Client: The target is an MmcQ/YjbR family DNA-binding protein from the Rhizobium/Agrobacterium group: MRTEDLEKWAMSLPGAVESAHFGKRDFRVGKRIFMSLPEAGRAVVKFTPDQQKLFLETEPGVCAAVPGGWGAKGWTSVYFADAEEDIIGHVMETAWRNVAPKGLLKPAHQAE

The starting antibody Fv, numbered sequentially along each chain, is: VH: QVQLQQSGAELVKPGASVKLSCKASGYTFTSYDINWVRQRPEQGLEWIGWIRPSNGNTQYNEKFKGKATLTTDTSSSTAYMQLSRLTSEDSAVYFCARSRPYGPLQYWGQGTLVTVSA VL: DIVMTQSPATLSVTPGDRVSLSCRASQSILLKLHWYQQKSHESPRLLIKYGFLRASGIPSRFSGSGSGSDFTLSINSVEPEDVGVYYCQNTYTLPLTFGAGTKLELK

Computed backbone of the complex, before any changes:
């Protein structure tokens, strides 16, 4: 997945805005970061620890915990360059749902 | 290369059942869902349901519950759809198509024509 | 069920025309919208996935835009081989639903 397509997908999520912290681009909803772009080919998203565990088990070539205490809190590296768009979209939407204001959340889709 | 090869045309009488097949090749069969789509003459596309070969789980469009039954045989990389108690309204082309969960129908079979005639 | 409304039902064009096909969902489906082309006597072909991503092998004259509930398929310069029916599809919730289609035909 190209960086440009990742950015376009992030900005399509309800309430999403682009911002930055410490010179690194990030994407926010309700002033909370759901994804950042610290370097080429790698995004960082916020999962719950249980979500992170599941993604590390199911997508080990794509997802990895951020080192240290931030990783323990659920911050997860996502290597999107060679990953399928379906996986990256699901990862991004999950992270967005974790921090989106309640008023933006719709009933979950029912596809398994 | 990914390929979905469907079984040949069926000519059947009202009240009969038919079992359509969709043989997959060129990918790991258990890693993707198989969807079934109906297209009646001069009509649009209708999603019938999907089956997940890794565990046999299915989801059906409510409209087709009791009409369609989806199964797989992982040893032959083949998905099946049985249509029961056929009527003339079941005359259509039936497609199988591969997707990831939450994904588009990326690869399609060639379709199977089912004709229900007295 | 999410209703997908496509307009126009039929679009008559001359080769070289720039055209836009509309698809509207009855509720927000984010980017879970996909476009298919079906030529006469053929299987549908995936054109655009997730509202804007071209599928593999799709010519650059096809592009998708929109998100939420309003989506557009654009053909920059129509070619005679583009004749067929174009369907949009929801994959946000079950049941998966298609629009009724837009028929693209030559004048």
């Amino acid at each position: 997945m190209r960086t440009e397509d990742l950015e376009k997908w992030a900005m399509s999520l309800p309430g999403a805005v682009e911002s930055a912290h410490f010179g690194k681009r990030d994407f926010r909803v309700g002033k909370r970061i759901f994804m950042s772009l610290p370097e080429a080919g790698r995004a960082v998203v916020k999962f719950t620890p249980d979500q992170q565990k599941l993604f590390l088990e199911t997508e080990p070539g794509v997802c990895a915990a951020v080192p240290g205490g931030w990783g323990a809190k659920g911050w997860t590296s996502v290597y999107f360059a060679d990953a399928e768009e379906d996986i990256i979209g699901h990862v991004m939407e999950t992270a967005w749902r974790n921090v989106a204001p309640k008023g933006l959340l719709k009933p979950a889709h029912q596809a398994e | 290369q990914v390929q979905l090869q469907q079984s040949g045309a069926e000519l059947v009488k009202p009240g009969a059942s038919v079992k359509l097949s969709c043989k997959a090749s060129g990918y790991t069969f258990t890693s993707y869902d198989i969807n079934w789509v109906r297209q009646r003459p001069e009509q649009g596309l209708e999603w019938i349901g999907w089956i997940r070969p890794s565990n046999g789980n299915t989801q059906y469009n409510e409209k087709f519950k009791g009409k369609a039954t989806l199964t797989t045989d992982t040893s032959s990389s083949t998905a099946y759809m049985q249509l029961s108690r056929l009527t003339s309204e079941d005359s259509a082309v039936y497609f199988c198509a591969r997707s990831r969960p939450y994904g588009p129908l990326q690869y399609w079979g060639q379709g199977t024509l089912v004709t229900v005639s007295a | 069920d999410i209703v997908m409304t496509q307009s126009p039902a039929t679009l008559s064009v001359t080769p070289g025309d720039r055209v836009s096909l509309s698809c509207r969902a009855s509720q927000s489906i984010l980017l879970k919208l996909h476009w298919y082309q079906q030529k006469s006597h053929e299987s549908p072909r995936l054109l655009i996935k997730y509202g804007f991503l071209r599928a593999s092998g799709i010519p650059s004259r096809f592009s998708g835009s929109g998100s939420g509930s309003d989506f557009t398929l654009s053909i920059n310069s129509v070619e005679p081989e583009d004749v067929g029916v174009y369907y949009c599809q929801n994959t946000y919730t079950l049941p998966l639903t298609f629009g009724a289609g837009t028929k693209l035909e030559l004048k």

Consultant: The structures and binding effects are all computed, and none has been tested experimentally.

Client: Does L:S28Q make the antibody bind better?

Consultant: Yes, predicted binding rises sharply. In CDR-L1, L:Ser28 has no stable contact, whereas the longer glutamine reaches the target's loop residues Pro14 and Lys106, which probably explains the gain. This variant becomes the current lead.

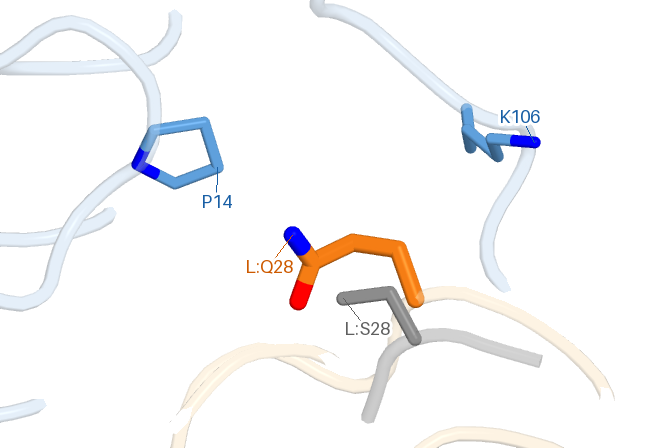
L:S28Q beside target Pro14 and Lys106, with the old side chain gray, the new one orange and target residues blue. Here and below, any dashes link polar atoms that lie close in one sampled model; a bond that most other predictions lack is treated as absent in the text.

Client: Tell me whether L:L31F+L:F52H+L:Y92D gains or loses affinity.

Consultant: It loses a great deal of predicted affinity. In the current lead, L:Leu31 rests against target Trp9 and Ser12, L:Phe52 covers Asp5, Lys8 and Trp9, and L:Tyr92 hydrogen-bonds to Arg97 and the Lys106 backbone. The variant has no reliable modeled pose, so the cause is unclear.

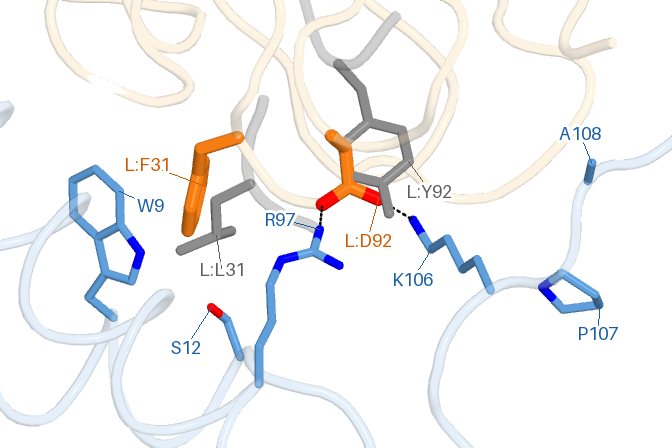
L:Y92D and L:L31F with target Trp9, Ser12, Arg97 and Lys106.

Client: Would L:Q27D+L:K32H count as affinity-maturing?

Consultant: Yes, it is predicted to mature affinity. CDR-L1 position 27, previously without a lasting contact, forms a salt bridge with target Lys106. L:His32 replaces the lysine's salt bridge to target Glu93 with a hydrogen bond and packing. Either could contribute, and both carry forward.

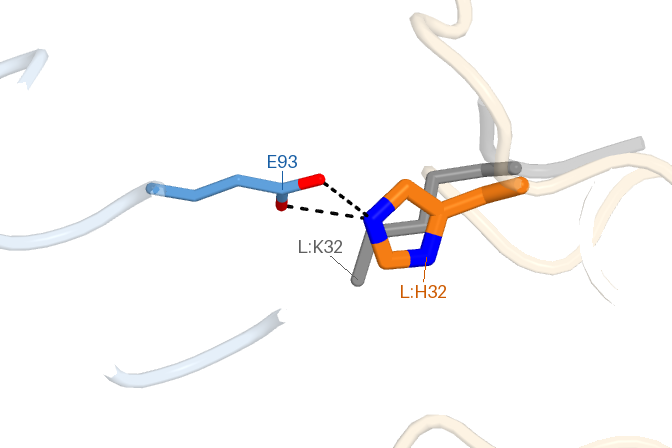
L:K32H beside target Glu93.

Client: Is H:P104A+L:Y92D+L:T93E a gain or a loss?

Consultant: A gain, by the predictions. In CDR-L3, L:Asp92 gives up the tyrosine's hydrogen bond to target Arg97 but bonds to His109 and pairs with Lys106. L:Glu93 also pairs with Lys106, while L:Asp27 loses that bridge. H:Ala104, like the proline, only grazes target Asp86. Acids around the lysine plausibly help, though no mutation is isolated. All three join the current lead.

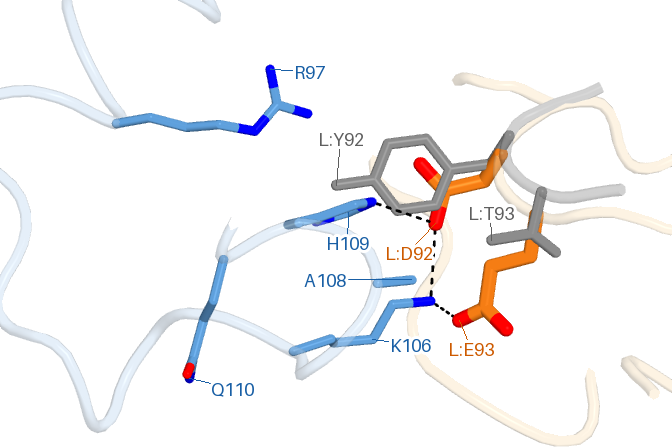
L:Y92D and L:T93E with target Arg97, Lys106, Ala108 and His109.

Client: Does H:G103H+L:I29W+L:L30H improve binding?

Consultant: No, it is predicted to bind far worse. H:His103 and L:Trp29 add packing on target Asp86 and Pro14, respectively, but L:His30 loses the leucine's contacts with Leu13, Pro14 and His109. The pose shifts, and L:Leu31 leaves Trp9 and Ser12. The added bulk may displace a well-fitting loop.

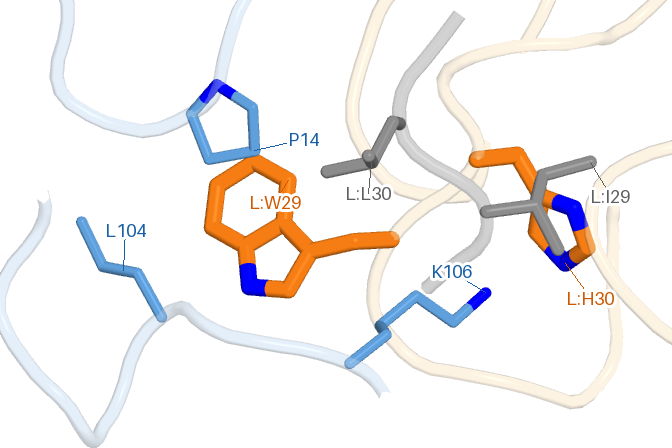
L:I29W and L:L30H near target Pro14, Leu104 and Lys106, with the old binder overlaid on the new pose.

Client: Does L:D27G+L:L31P gain or lose affinity?

Consultant: It loses affinity in the model. L:Asp27 was only brushing target Lys106, so glycine removes little contact. L:Pro31 keeps Trp9 but trades Ser12 for Leu13, the pose moves, and L:Leu30 loses Pro14. Both mutations could alter the CDR-L1 backbone.

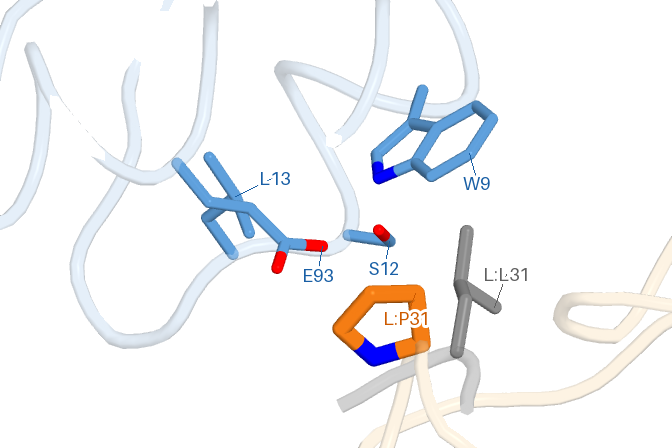
L:L31P with target Trp9, Ser12, Leu13 and Glu93.

Client: Would L:D27L+L:K49F mature affinity?

Consultant: No, expected affinity erodes severely, and no dependable pose emerges. Phenylalanine cannot make the salt bridge from framework residue L:Lys49 to target Glu85. That seems costlier than changing the peripheral L:Asp27, but the effects are not separated.

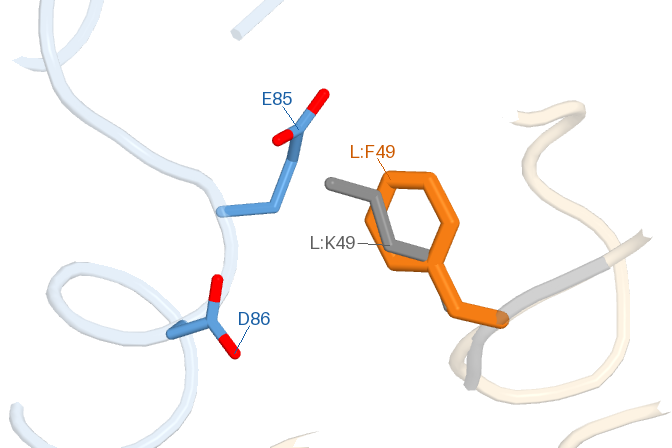
L:K49F near target Glu85 and Asp86, with the variant overlaid on the current lead's pose.

Client: In your view, is L:Y50L+L:F52N a gain or a loss?

Consultant: Seemingly a large loss, as modeled. In CDR-L2, L:Leu50 still touches target Trp9 and Asp86 but lacks the tyrosine hydroxyl that bonds to Asp86. The small, polar L:Asn52 loses the ring's contacts with Asp5 and Lys8. Both missing aromatics may matter.

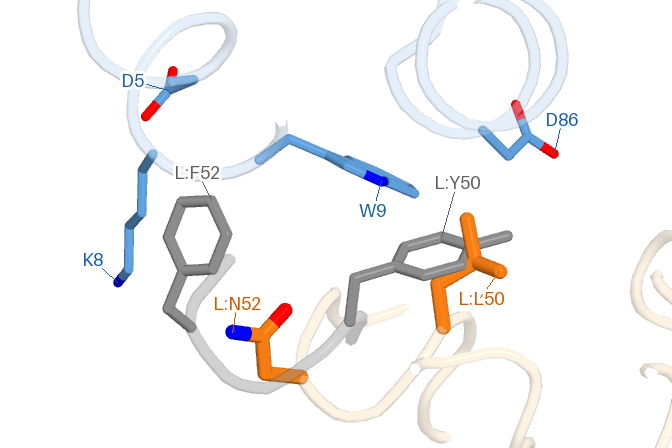
L:Y50L and L:F52N with target Asp5, Lys8, Trp9 and Asp86.

Client: Does L:Q28Y+L:H32R bind better?

Consultant: No, computed binding is much worse. L:Tyr28 keeps the backbone hydrogen bond to target Lys106 and adds packing on Pro14. L:Arg32 swaps histidine's hydrogen bond and packing for a salt bridge to target Glu93. These contacts look reasonable and do not explain the drop, though the pose does shift.

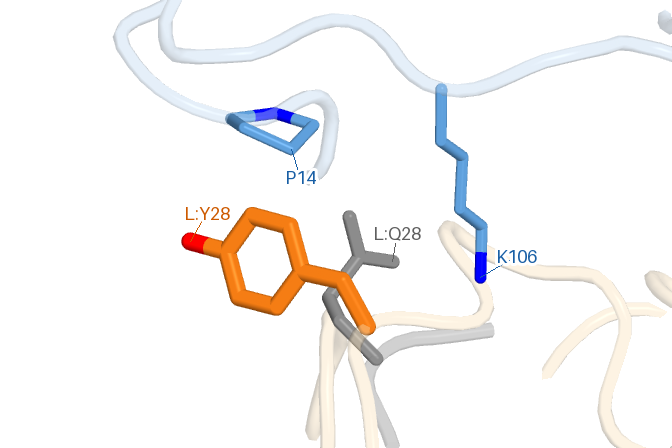
L:Q28Y beside target Pro14 and Lys106.

Client: Tell me whether H:Y32F+L:F52L+L:E93D gains or loses affinity.

Consultant: Predicted affinity falls steeply. H:Phe32 loses a marginal contact with target Glu84, L:Leu52 keeps Lys8 but loses Asp5, and L:Asp93 no longer holds Lys106 or Ala108. This variant alone cannot show which loss counts.

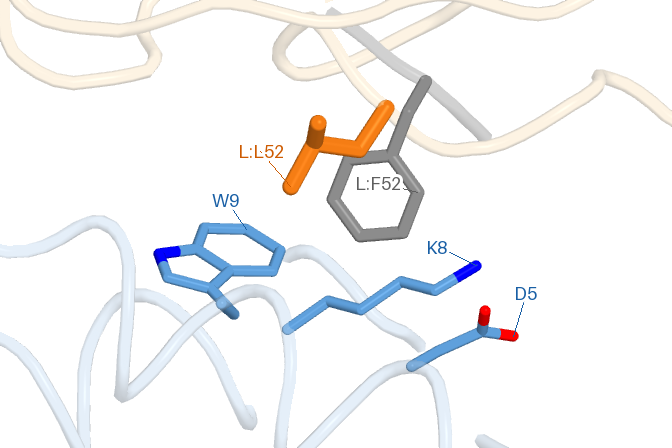
L:F52L with target Asp5, Lys8 and Trp9.

Client: Would L:E93D alone be affinity-maturing?

Consultant: No, predicted affinity stays about flat. The shorter acid loses its packing and the salt bridge to target Lys106, so these seem dispensable, perhaps because L:Asp92 also pairs with that lysine. Suspicion for the previous drop moves to the other two mutations. The current lead keeps L:Glu93.

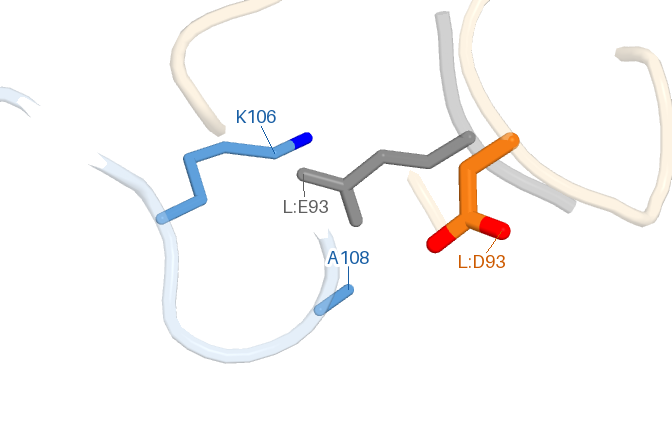
L:E93D near target Lys106 and Ala108.

Client: Is L:K49R a gain or a loss?

Consultant: Seemingly a wash, in the predictions. Arginine keeps the salt bridge to target Glu85 and adds one to Asp86, without evident benefit. Either positive side chain appears to suit this acidic patch, and the lysine stays.

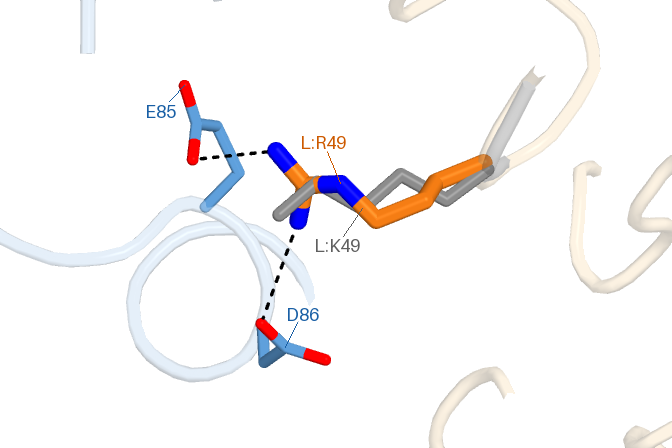
L:K49R with target Glu85 and Asp86.

Client: Does L:I29E+L:Y50W raise binding?

Consultant: No, it is expected to bind far worse, and the model finds no trustworthy pose. L:Ile29 hardly contacts the target but may support CDR-L1 from within, where a charge would fit poorly. Tryptophan is bulkier than L:Tyr50 and lacks its hydroxyl for target Asp86. Either could be responsible.

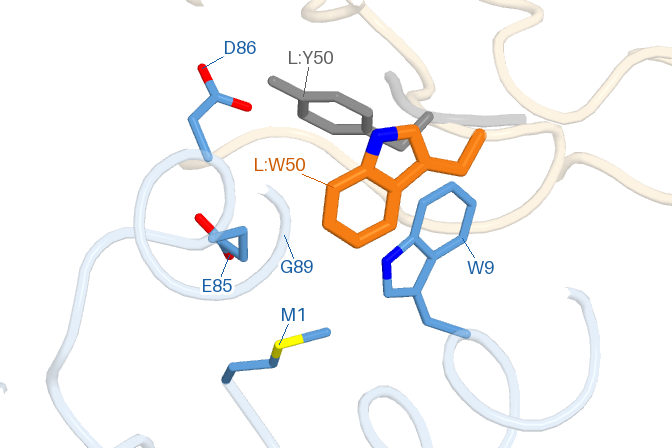
L:Y50W near target Trp9, Glu85 and Asp86.

Client: Does L:F52V gain or lose affinity?

Consultant: It loses heavily in predicted affinity. Valine touches target Lys8 but no longer reaches Asp5, just as with leucine. This single mutation suggests that the broad phenyl ring is needed against that helix, consistent with the losses in variants carrying histidine, asparagine or leucine here.

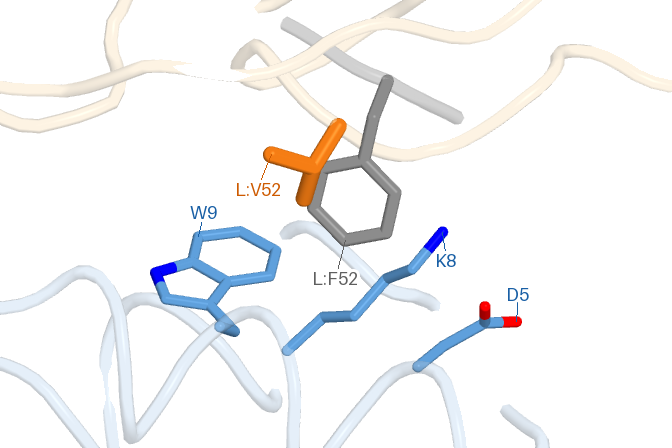
L:F52V with target Asp5, Lys8 and Trp9.

Client: Would L:H32D+L:E93I be considered affinity-maturing?

Consultant: No, modeled affinity erodes badly. L:Asp32 puts a negative charge beside target Glu93, where histidine made a hydrogen bond. L:Ile93 touches target Lys106 but cannot form a salt bridge. Since losing that bridge was tolerated earlier, repulsion at position 32 is the likelier cause.

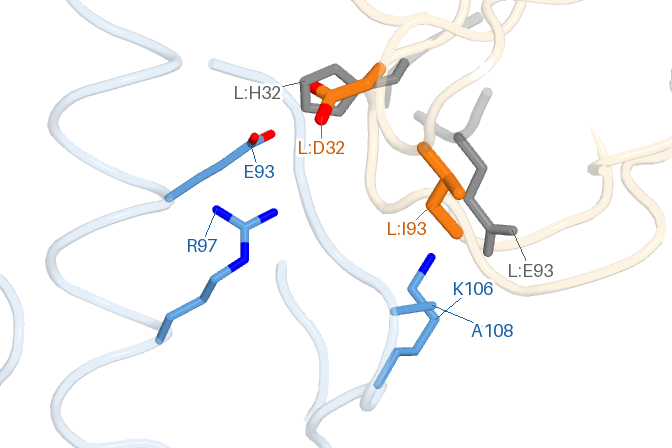
L:E93I and L:H32D with target Glu93, Arg97, Lys106 and Ala108.

Client: Is L:Q28Y+L:E93Y a gain or a loss?

Consultant: A loss, according to the model. Both tyrosines lie against target Lys106, and L:Tyr28 also touches Pro14, but position 93 loses its charge and its Ala108 contact. Both variants containing L:Tyr28 fare worse, although neither isolates it.

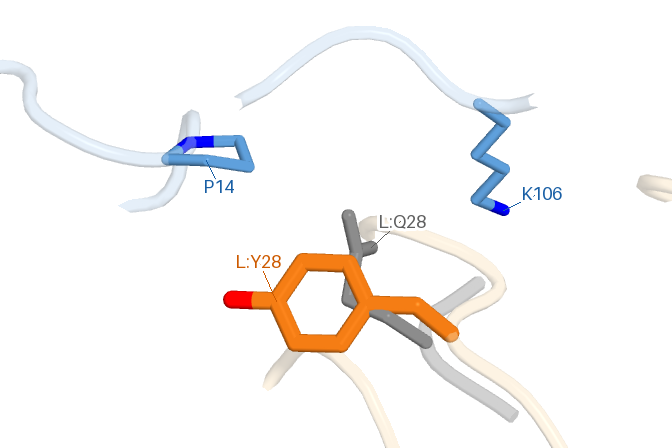
L:Q28Y near target Pro14 and Lys106.

Client: Which design is best overall?

Consultant: The current lead, H:P104A+L:Q27D+L:S28Q+L:K32H+L:Y92D+L:T93E, has a confidently modeled interface and is predicted to bind far better than the start: VH: QVQLQQSGAELVKPGASVKLSCKASGYTFTSYDINWVRQRPEQGLEWIGWIRPSNGNTQYNEKFKGKATLTTDTSSSTAYMQLSRLTSEDSAVYFCARSRPYGALQYWGQGTLVTVSA VL: DIVMTQSPATLSVTPGDRVSLSCRASDQILLHLHWYQQKSHESPRLLIKYGFLRASGIPSRFSGSGSGSDFTLSINSVEPEDVGVYYCQNTDELPLTFGAGTKLELK

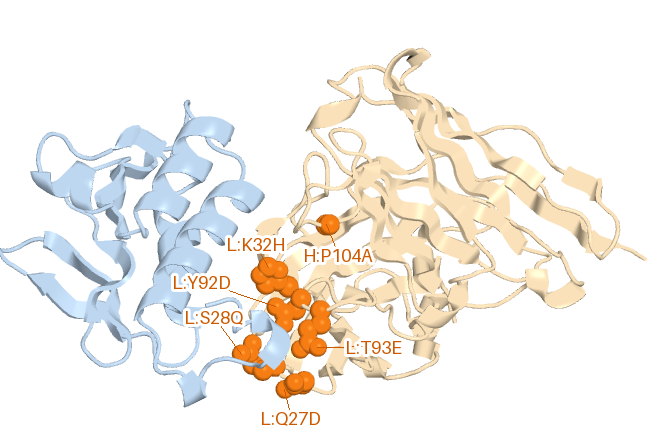
The whole final complex, with the target pale blue, the binder pale orange and side chains that differ from the start as orange spheres.

Client: What does this target want from a binder?

Consultant: The predictions favor an interface carried mainly by the light chain. Against the target's first helix, keep L:Phe52 over Asp5 and Lys8, with L:Leu31, L:Tyr50 and L:Leu53 around Trp9, and L:Leu30 on neighboring Leu13 and Pro14.

The target's acidic Glu84, Glu85 and Asp86 suit H:Arg100, lysine or arginine at L:49, and the L:Tyr50 hydroxyl. Target Glu93 pairs well with L:His32. Around target Lys106, the predictions favor L:Gln28 and acids at L:92 and L:93, with aspartate or glutamate tolerated at the latter.

They disfavor a smaller side chain at L:52. On the weaker evidence of combined mutations, also avoid an acid at L:32, losing the charge at L:49, replacing L:Tyr50, and adding bulky rings or proline to CDR-L1 positions 28 to 31.